Nanobody variants modelled against ferrous iron transport protein A

The target was ferrous iron transport protein A from Bacillota.

Target sequence: MTKLSNLKPGQSGIIKNINLDGSARRRIMQLGITEGESIRVEKYAPLGDPLEISIRGYNLCFRKSEAEKIILV

Starting nanobody (VHH) binder, numbered sequentially: EVQLVESGGGLVQAGGSLRLSCAASGFTVSLYIMYWYRQAPGKQRVVVASIMDDGDTKYSNSVKGRFTISRDNAKNTVYLQMNSLKPEDTAVYYCARLSGIRPTDIDHWGQGTQVTVSS

All structures and all shifts in binding described here were computed, and none was tested by experiment.

(1) Asp56Asn with Thr104Val came out level in the prediction with the starting design, which remained the reference. In the binder's CDR2, Asn56 gave up a salt bridge to target Arg63 but also removed a like charge near target Asp49, effects that may have cancelled. In CDR3, Val104 lost contact with target Lys43 and Tyr44 while gaining a backbone hydrogen bond to Glu52.

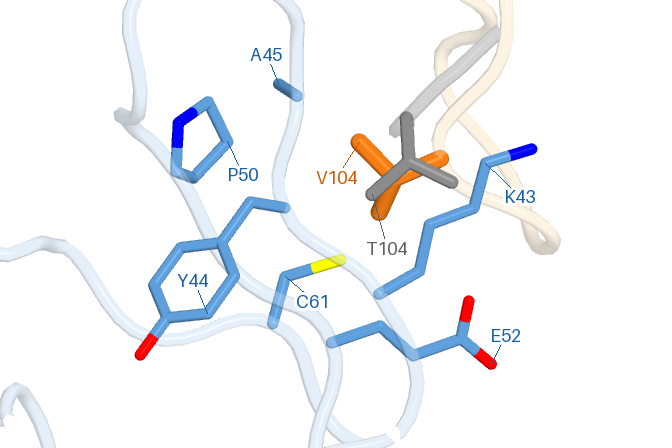
Thr104Val is shown with the old side chain in gray, the new one in orange and target residues, including Lys43, Ala45 and Glu52, in blue. Throughout, dashed lines are the polar contacts of just the one model drawn; some don't hold up in repeat predictions, and the text doesn't count them.

(2) Lys58Leu with Thr104Asp was predicted to bind about as well as the reference and was not kept. Leu58 in CDR2 retained target Leu47 but lost Asp49. Asp104 traded broad packing for a salt bridge to target Lys43, whose pairing with binder Asp105 disappeared. New contacts from binder Pro103 to target Lys43, Ala45 and Glu52 may have compensated.

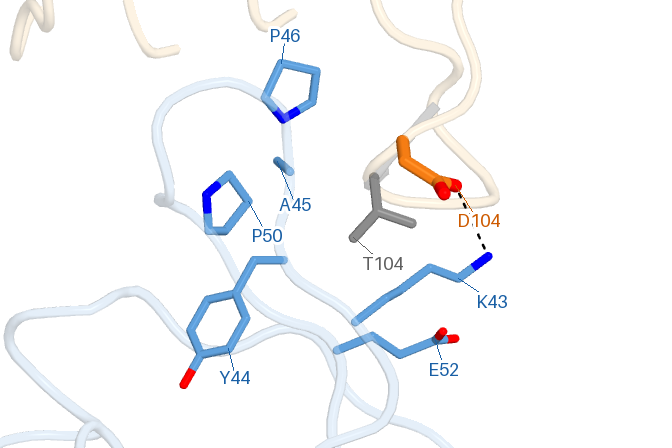
Thr104Asp is shown with target Lys43, Tyr44, Ala45 and Glu52.

(3) Tyr35Leu with Met52Trp underperformed the reference by a wide margin in silico. Tyr35 in CDR1 had rested on target Pro46 and hydrogen-bonded to its backbone, while Met52 in CDR2 had lain against target Asp49 and Arg63. The variant could not be placed reliably on the target. Tryptophan may have been too bulky, but the changes were not separated.

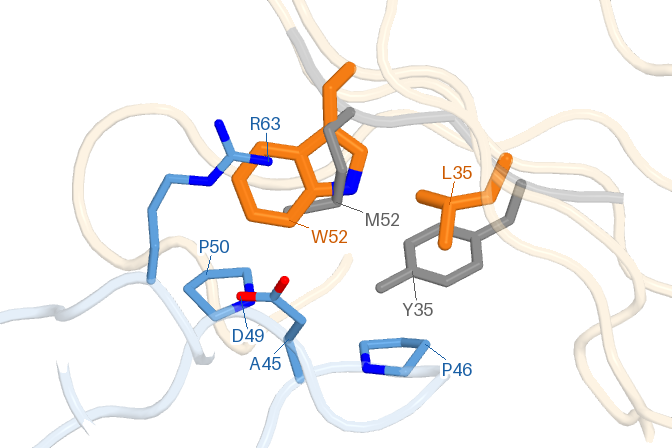
Met52Trp and Tyr35Leu are shown with target Pro46, Asp49 and Arg63.

(4) Met52Leu with Tyr59Phe came out ahead in the prediction and became the reference. Leu52 met target Asp49 and Arg63 as methionine had, and binder position 59 in CDR2 only grazed target Leu47 with either ring. A less flexible leucine might cost less to hold in place, but these contacts did not explain the gain or show which change produced it.

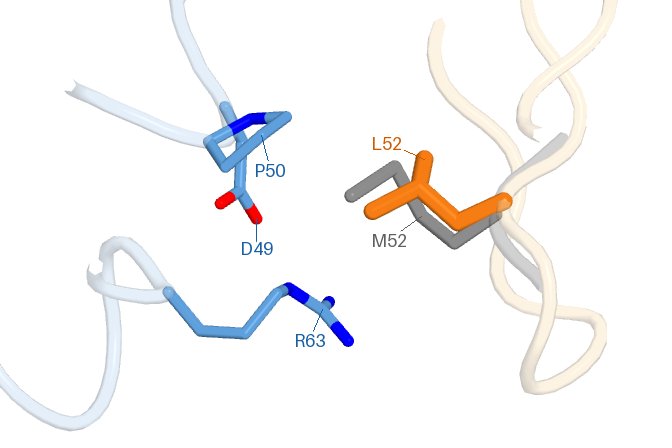
Met52Leu is shown with target Asp49, Pro50 and Arg63.

(5) Asp54Tyr with Asp56Trp was far less likely to bind, by the model, and yielded no dependable binding arrangement. Both CDR2 aspartates had formed salt bridges with target Arg63. Since losing one had been tolerated in trial 1, the likely problem was the loss of Asp54, the loss of both charges or the added aromatic bulk.

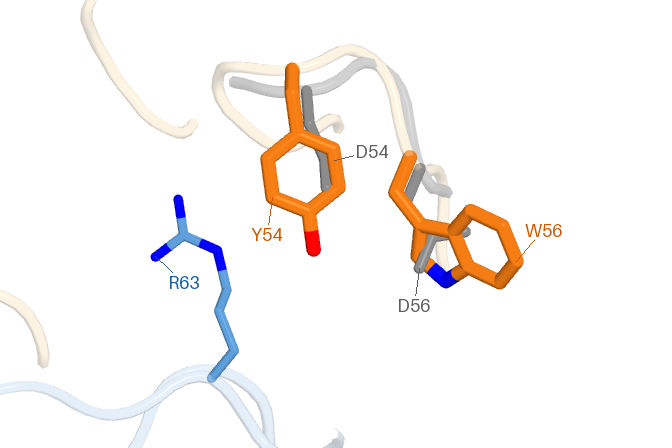
Asp54Tyr and Asp56Trp are shown with target Arg63.

(6) Tyr35Leu, Ser50Tyr and Arg102Phe together matched the reference in silico and were not carried forward. Leu35 still touched target Pro46, without the hydrogen bond, and Phe102 in CDR3 replaced a salt bridge to target Glu52 with packing. Tyr50 in CDR2 possibly offset these losses: where serine had made little contact, it lay against target Pro46 and Leu47 and hydrogen-bonded to the backbone of Leu47 and Asp49.

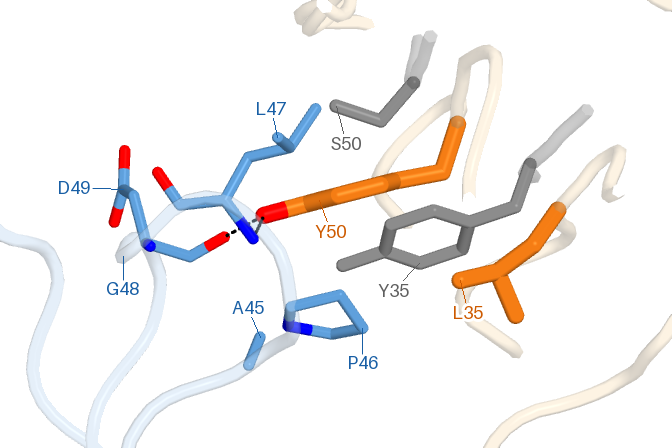
Ser50Tyr and Tyr35Leu are shown with target Pro46, Leu47 and Asp49.

(7) Ser50Asn, Asp56Glu and Thr104Val left predicted binding essentially unchanged, and the reference stood. Asn50 made fuller contact with target Leu47, and Val104 added contact with target Glu52. Glu56 kept both the attraction to target Arg63 and the like charge near Asp49. Binder Lys58 lost its salt bridge to target Asp49, perhaps balancing the extra packing.

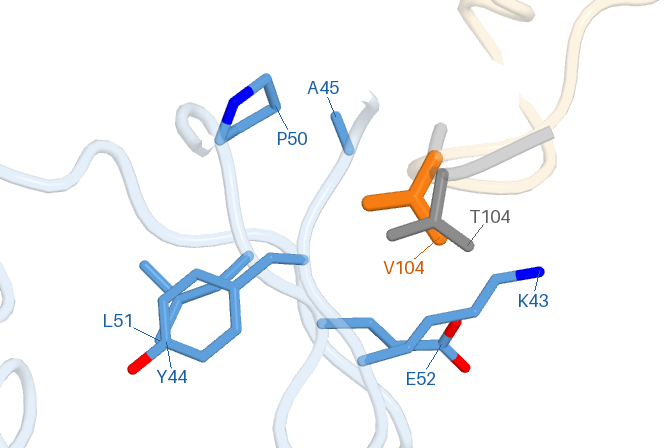
Thr104Val is shown with target Lys43, Tyr44, Ala45 and Glu52.

(8) With Leu52Arg, Asp56Ser and Lys58Phe, the design came out far behind in the prediction. No trustworthy complex was obtained. The changes removed the side chains that had paired binder position 56 with target Arg63 and position 58 with target Asp49. They also put a positive charge where leucine had touched target Arg63, which plausibly added repulsion.

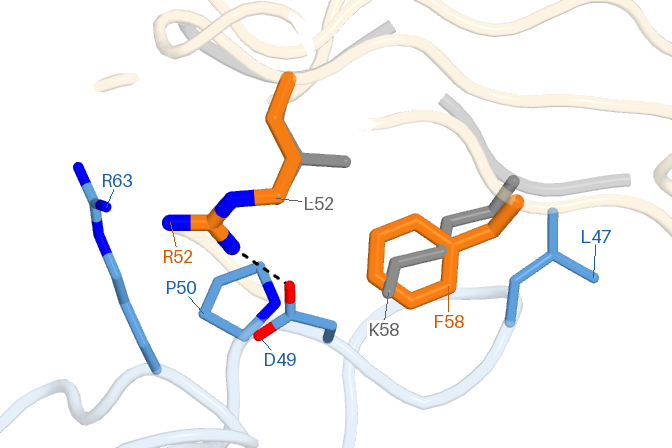
Leu52Arg and Lys58Phe are shown with target Leu47, Asp49 and Arg63.

(9) Tyr35Val with Ile101Arg was predicted to bind better and was adopted as the reference. Val35 lost the hydrogen bond and most of the contact with target Pro46, and CDR3 position 101 had no stable partner before or after. Binder Leu98 shifted from target Pro50 to Pro46, while binder Pro103 took up Pro50. This repacking may have helped, as the changed residues' own contacts offered no explanation.

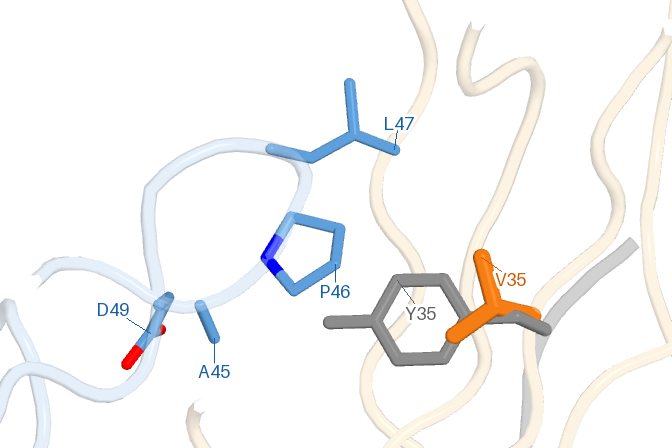
Tyr35Val is shown with target Ala45, Pro46 and Leu47.

(10) Phe59Tyr with Leu98Ser underperformed the reference in silico. Binder position 59 stayed at the fringe of target Leu47. In CDR3, the small, polar Ser98 lost leucine's contact with target Pro46, although binder Val35 now reached that proline. Thinner hydrophobic cover of Pro46 was a plausible cause, but an effect of Tyr59 could not be excluded.

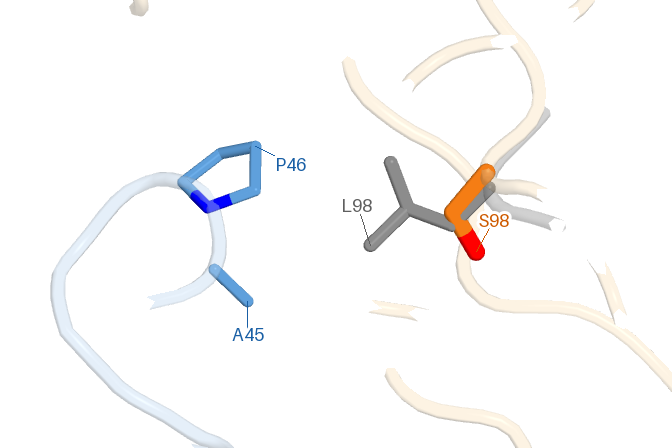
Leu98Ser is shown with target Ala45 and Pro46.

(11) Leu52Asp, Asp56Gln and Asp105Trp made the design much less likely to bind, by the model, and its position on the target was uncertain. Binder Asp56 and Asp105 had formed salt bridges with target Arg63 and Lys43, respectively. Losing both, while introducing a negative charge near target Asp49, probably spoiled the charge match.

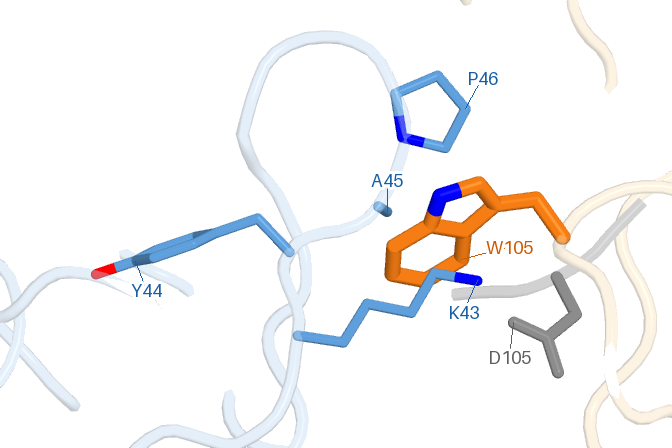
Asp105Trp is shown with target Lys43, Tyr44 and Ala45, with the variant laid onto the earlier design's pose.

(12) Phe59Tyr with Thr104Ala was predicted to bind far worse than the reference. Binder Thr104 had touched target Lys43, Tyr44, Ala45, Leu51 and Glu52, mostly strand residues, whereas alanine reached only Lys43. Tyr59 again merely brushed target Leu47. The lost packing was therefore the more evident explanation, although it was not isolated.

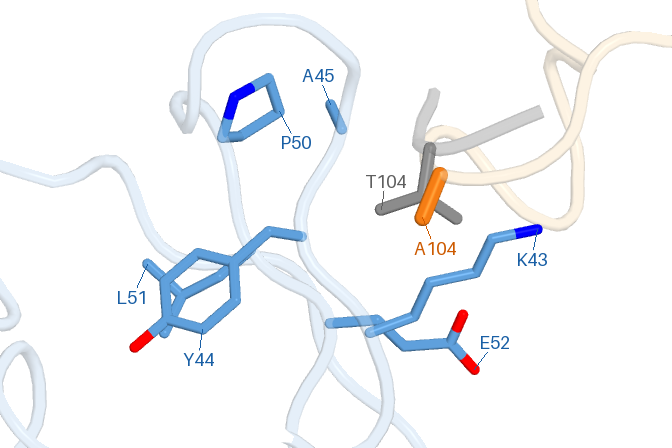
Thr104Ala is shown with target Lys43, Tyr44, Ala45, Leu51 and Glu52.

(13) Arg102Tyr with Thr104Asp fell far behind in the prediction. Tyr102 lay against target Lys43 instead of pairing with Glu52, and Asp104 exchanged threonine's broad packing for contact and a salt bridge with target Lys43 alone. Binder Tyr37 also lost target Pro46. Because Asp104 had been tolerated in trial 2, the penalty may have depended on losing Arg102 as well, or on the different reference.

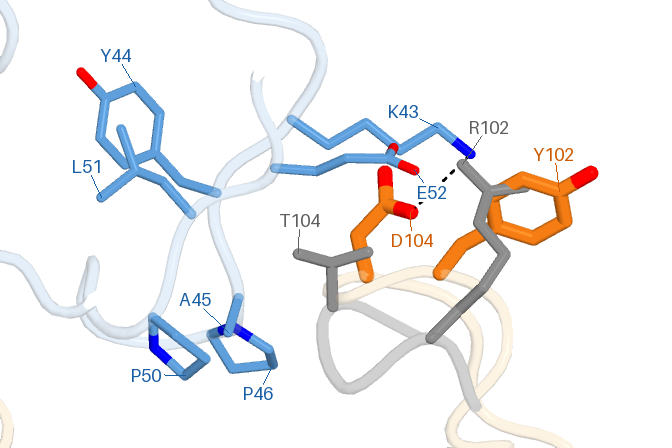
Thr104Asp and Arg102Tyr are shown with target Lys43, Tyr44, Ala45 and Glu52.

(14) Val35Tyr, Leu98Ser and Gly100Ile together outperformed the reference in silico and replaced it. The restored Tyr35 covered target Pro46 as Ser98 withdrew, which may explain why serine was acceptable here, unlike in trial 10. CDR3 position 100 made no lasting contact as either residue. Binder Arg102 gained packing against target Glu52, though it also approached the like-charged Lys43. No single change could be credited.

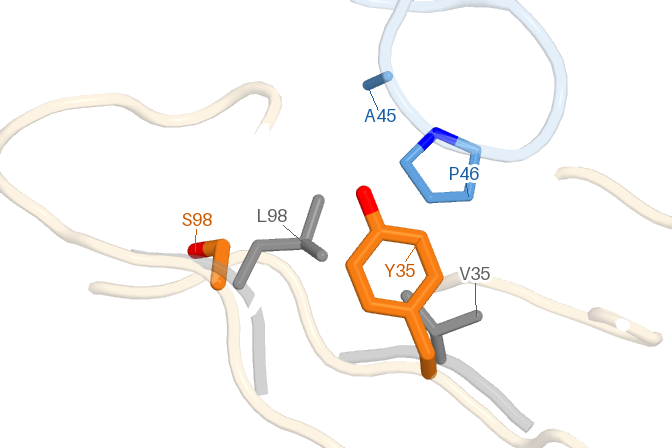
Val35Tyr and Leu98Ser are shown with target Ala45 and Pro46.

(15) Asp54Glu with Arg102Glu was less likely to bind than the reference, by the model. Glu54 preserved the salt bridge to target Arg63. Glu102 lost arginine's packing and salt bridge with target Glu52 and set a negative charge beside it, making the charge reversal the likelier cause.

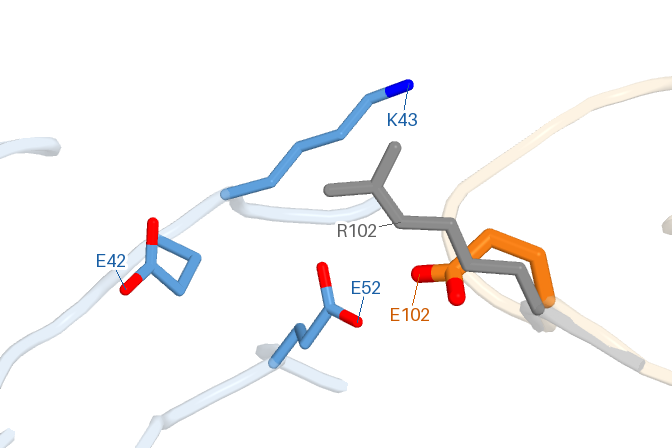
Arg102Glu is shown with target Glu42, Lys43 and Glu52.

(16) Ile33Val with Tyr35Leu was predicted to bind much worse. In CDR1, the shorter Val33 scarcely reached target Pro50, on which isoleucine had rested, while Leu35 still contacted target Pro46. Binder Arg102 also lost its packing against target Glu52. Leu35 had been tolerated alongside Tyr50 and Leu98 in trial 6, so shrinking both CDR1 side chains without those partners may have left the target loop poorly covered.

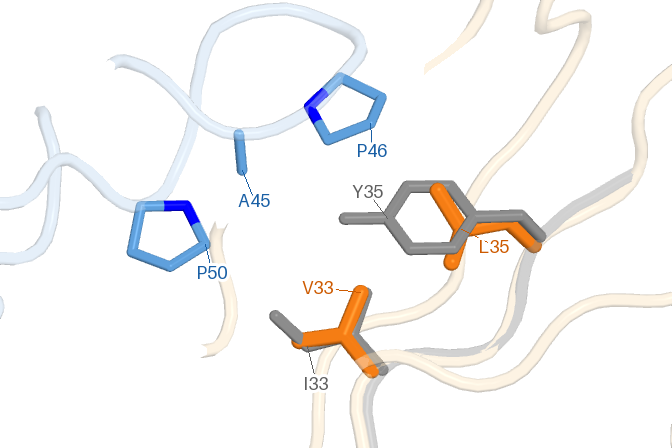
Tyr35Leu and Ile33Val are shown with target Ala45, Pro46 and Pro50.

The best design overall came from trial 14 and was predicted to bind far better than the starting nanobody, with a confidently modelled interface. It carried Met52Leu, Tyr59Phe, Leu98Ser, Gly100Ile and Ile101Arg.

Final sequence: EVQLVESGGGLVQAGGSLRLSCAASGFTVSLYIMYWYRQAPGKQRVVVASILDDGDTKFSNSVKGRFTISRDNAKNTVYLQMNSLKPEDTAVYYCARSSIRRPTDIDHWGQGTQVTVSS

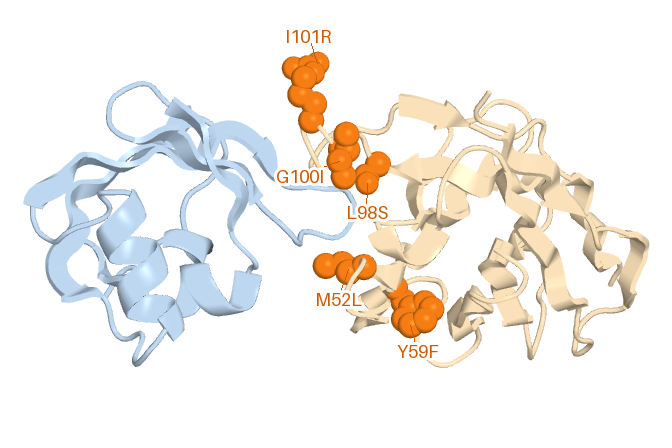
The final complex is shown with the target in pale blue, the binder in pale orange and side chains that differ from the start as orange spheres.

The predictions favored hydrophobic cover of the target loop bearing Pro46, Leu47 and Pro50, supplied by binder Ile33 and Tyr35 and the framework residues Tyr37 and Val47. Target Pro46 appeared to need a substantial partner, such as binder Tyr35 or Leu98. Along the target strands, a medium-sized, branched side chain suited binder position 104, with threonine retained and valine tolerated, while binder Pro103 lay against target Cys61. Binder Phe59, Ile100 and Arg101 accompanied predicted gains without an evident contact role.

The predictions also favored complementary charges around this packing. Acidic binder residues at 54 and, less critically, 56 faced target Arg63, with the uncharged, moderately sized Leu52 alongside. Binder Asp105 paired with target Lys43, Arg102 with target Glu52 and the more dispensable Lys58 with target Asp49. Because changes were always combined, the features to avoid remained inferences: a bulky or charged residue at binder position 52, aromatics replacing both CDR2 acids that faced target Arg63, a negative charge at 102, alanine at 104, and smaller side chains at 33 and 35 together.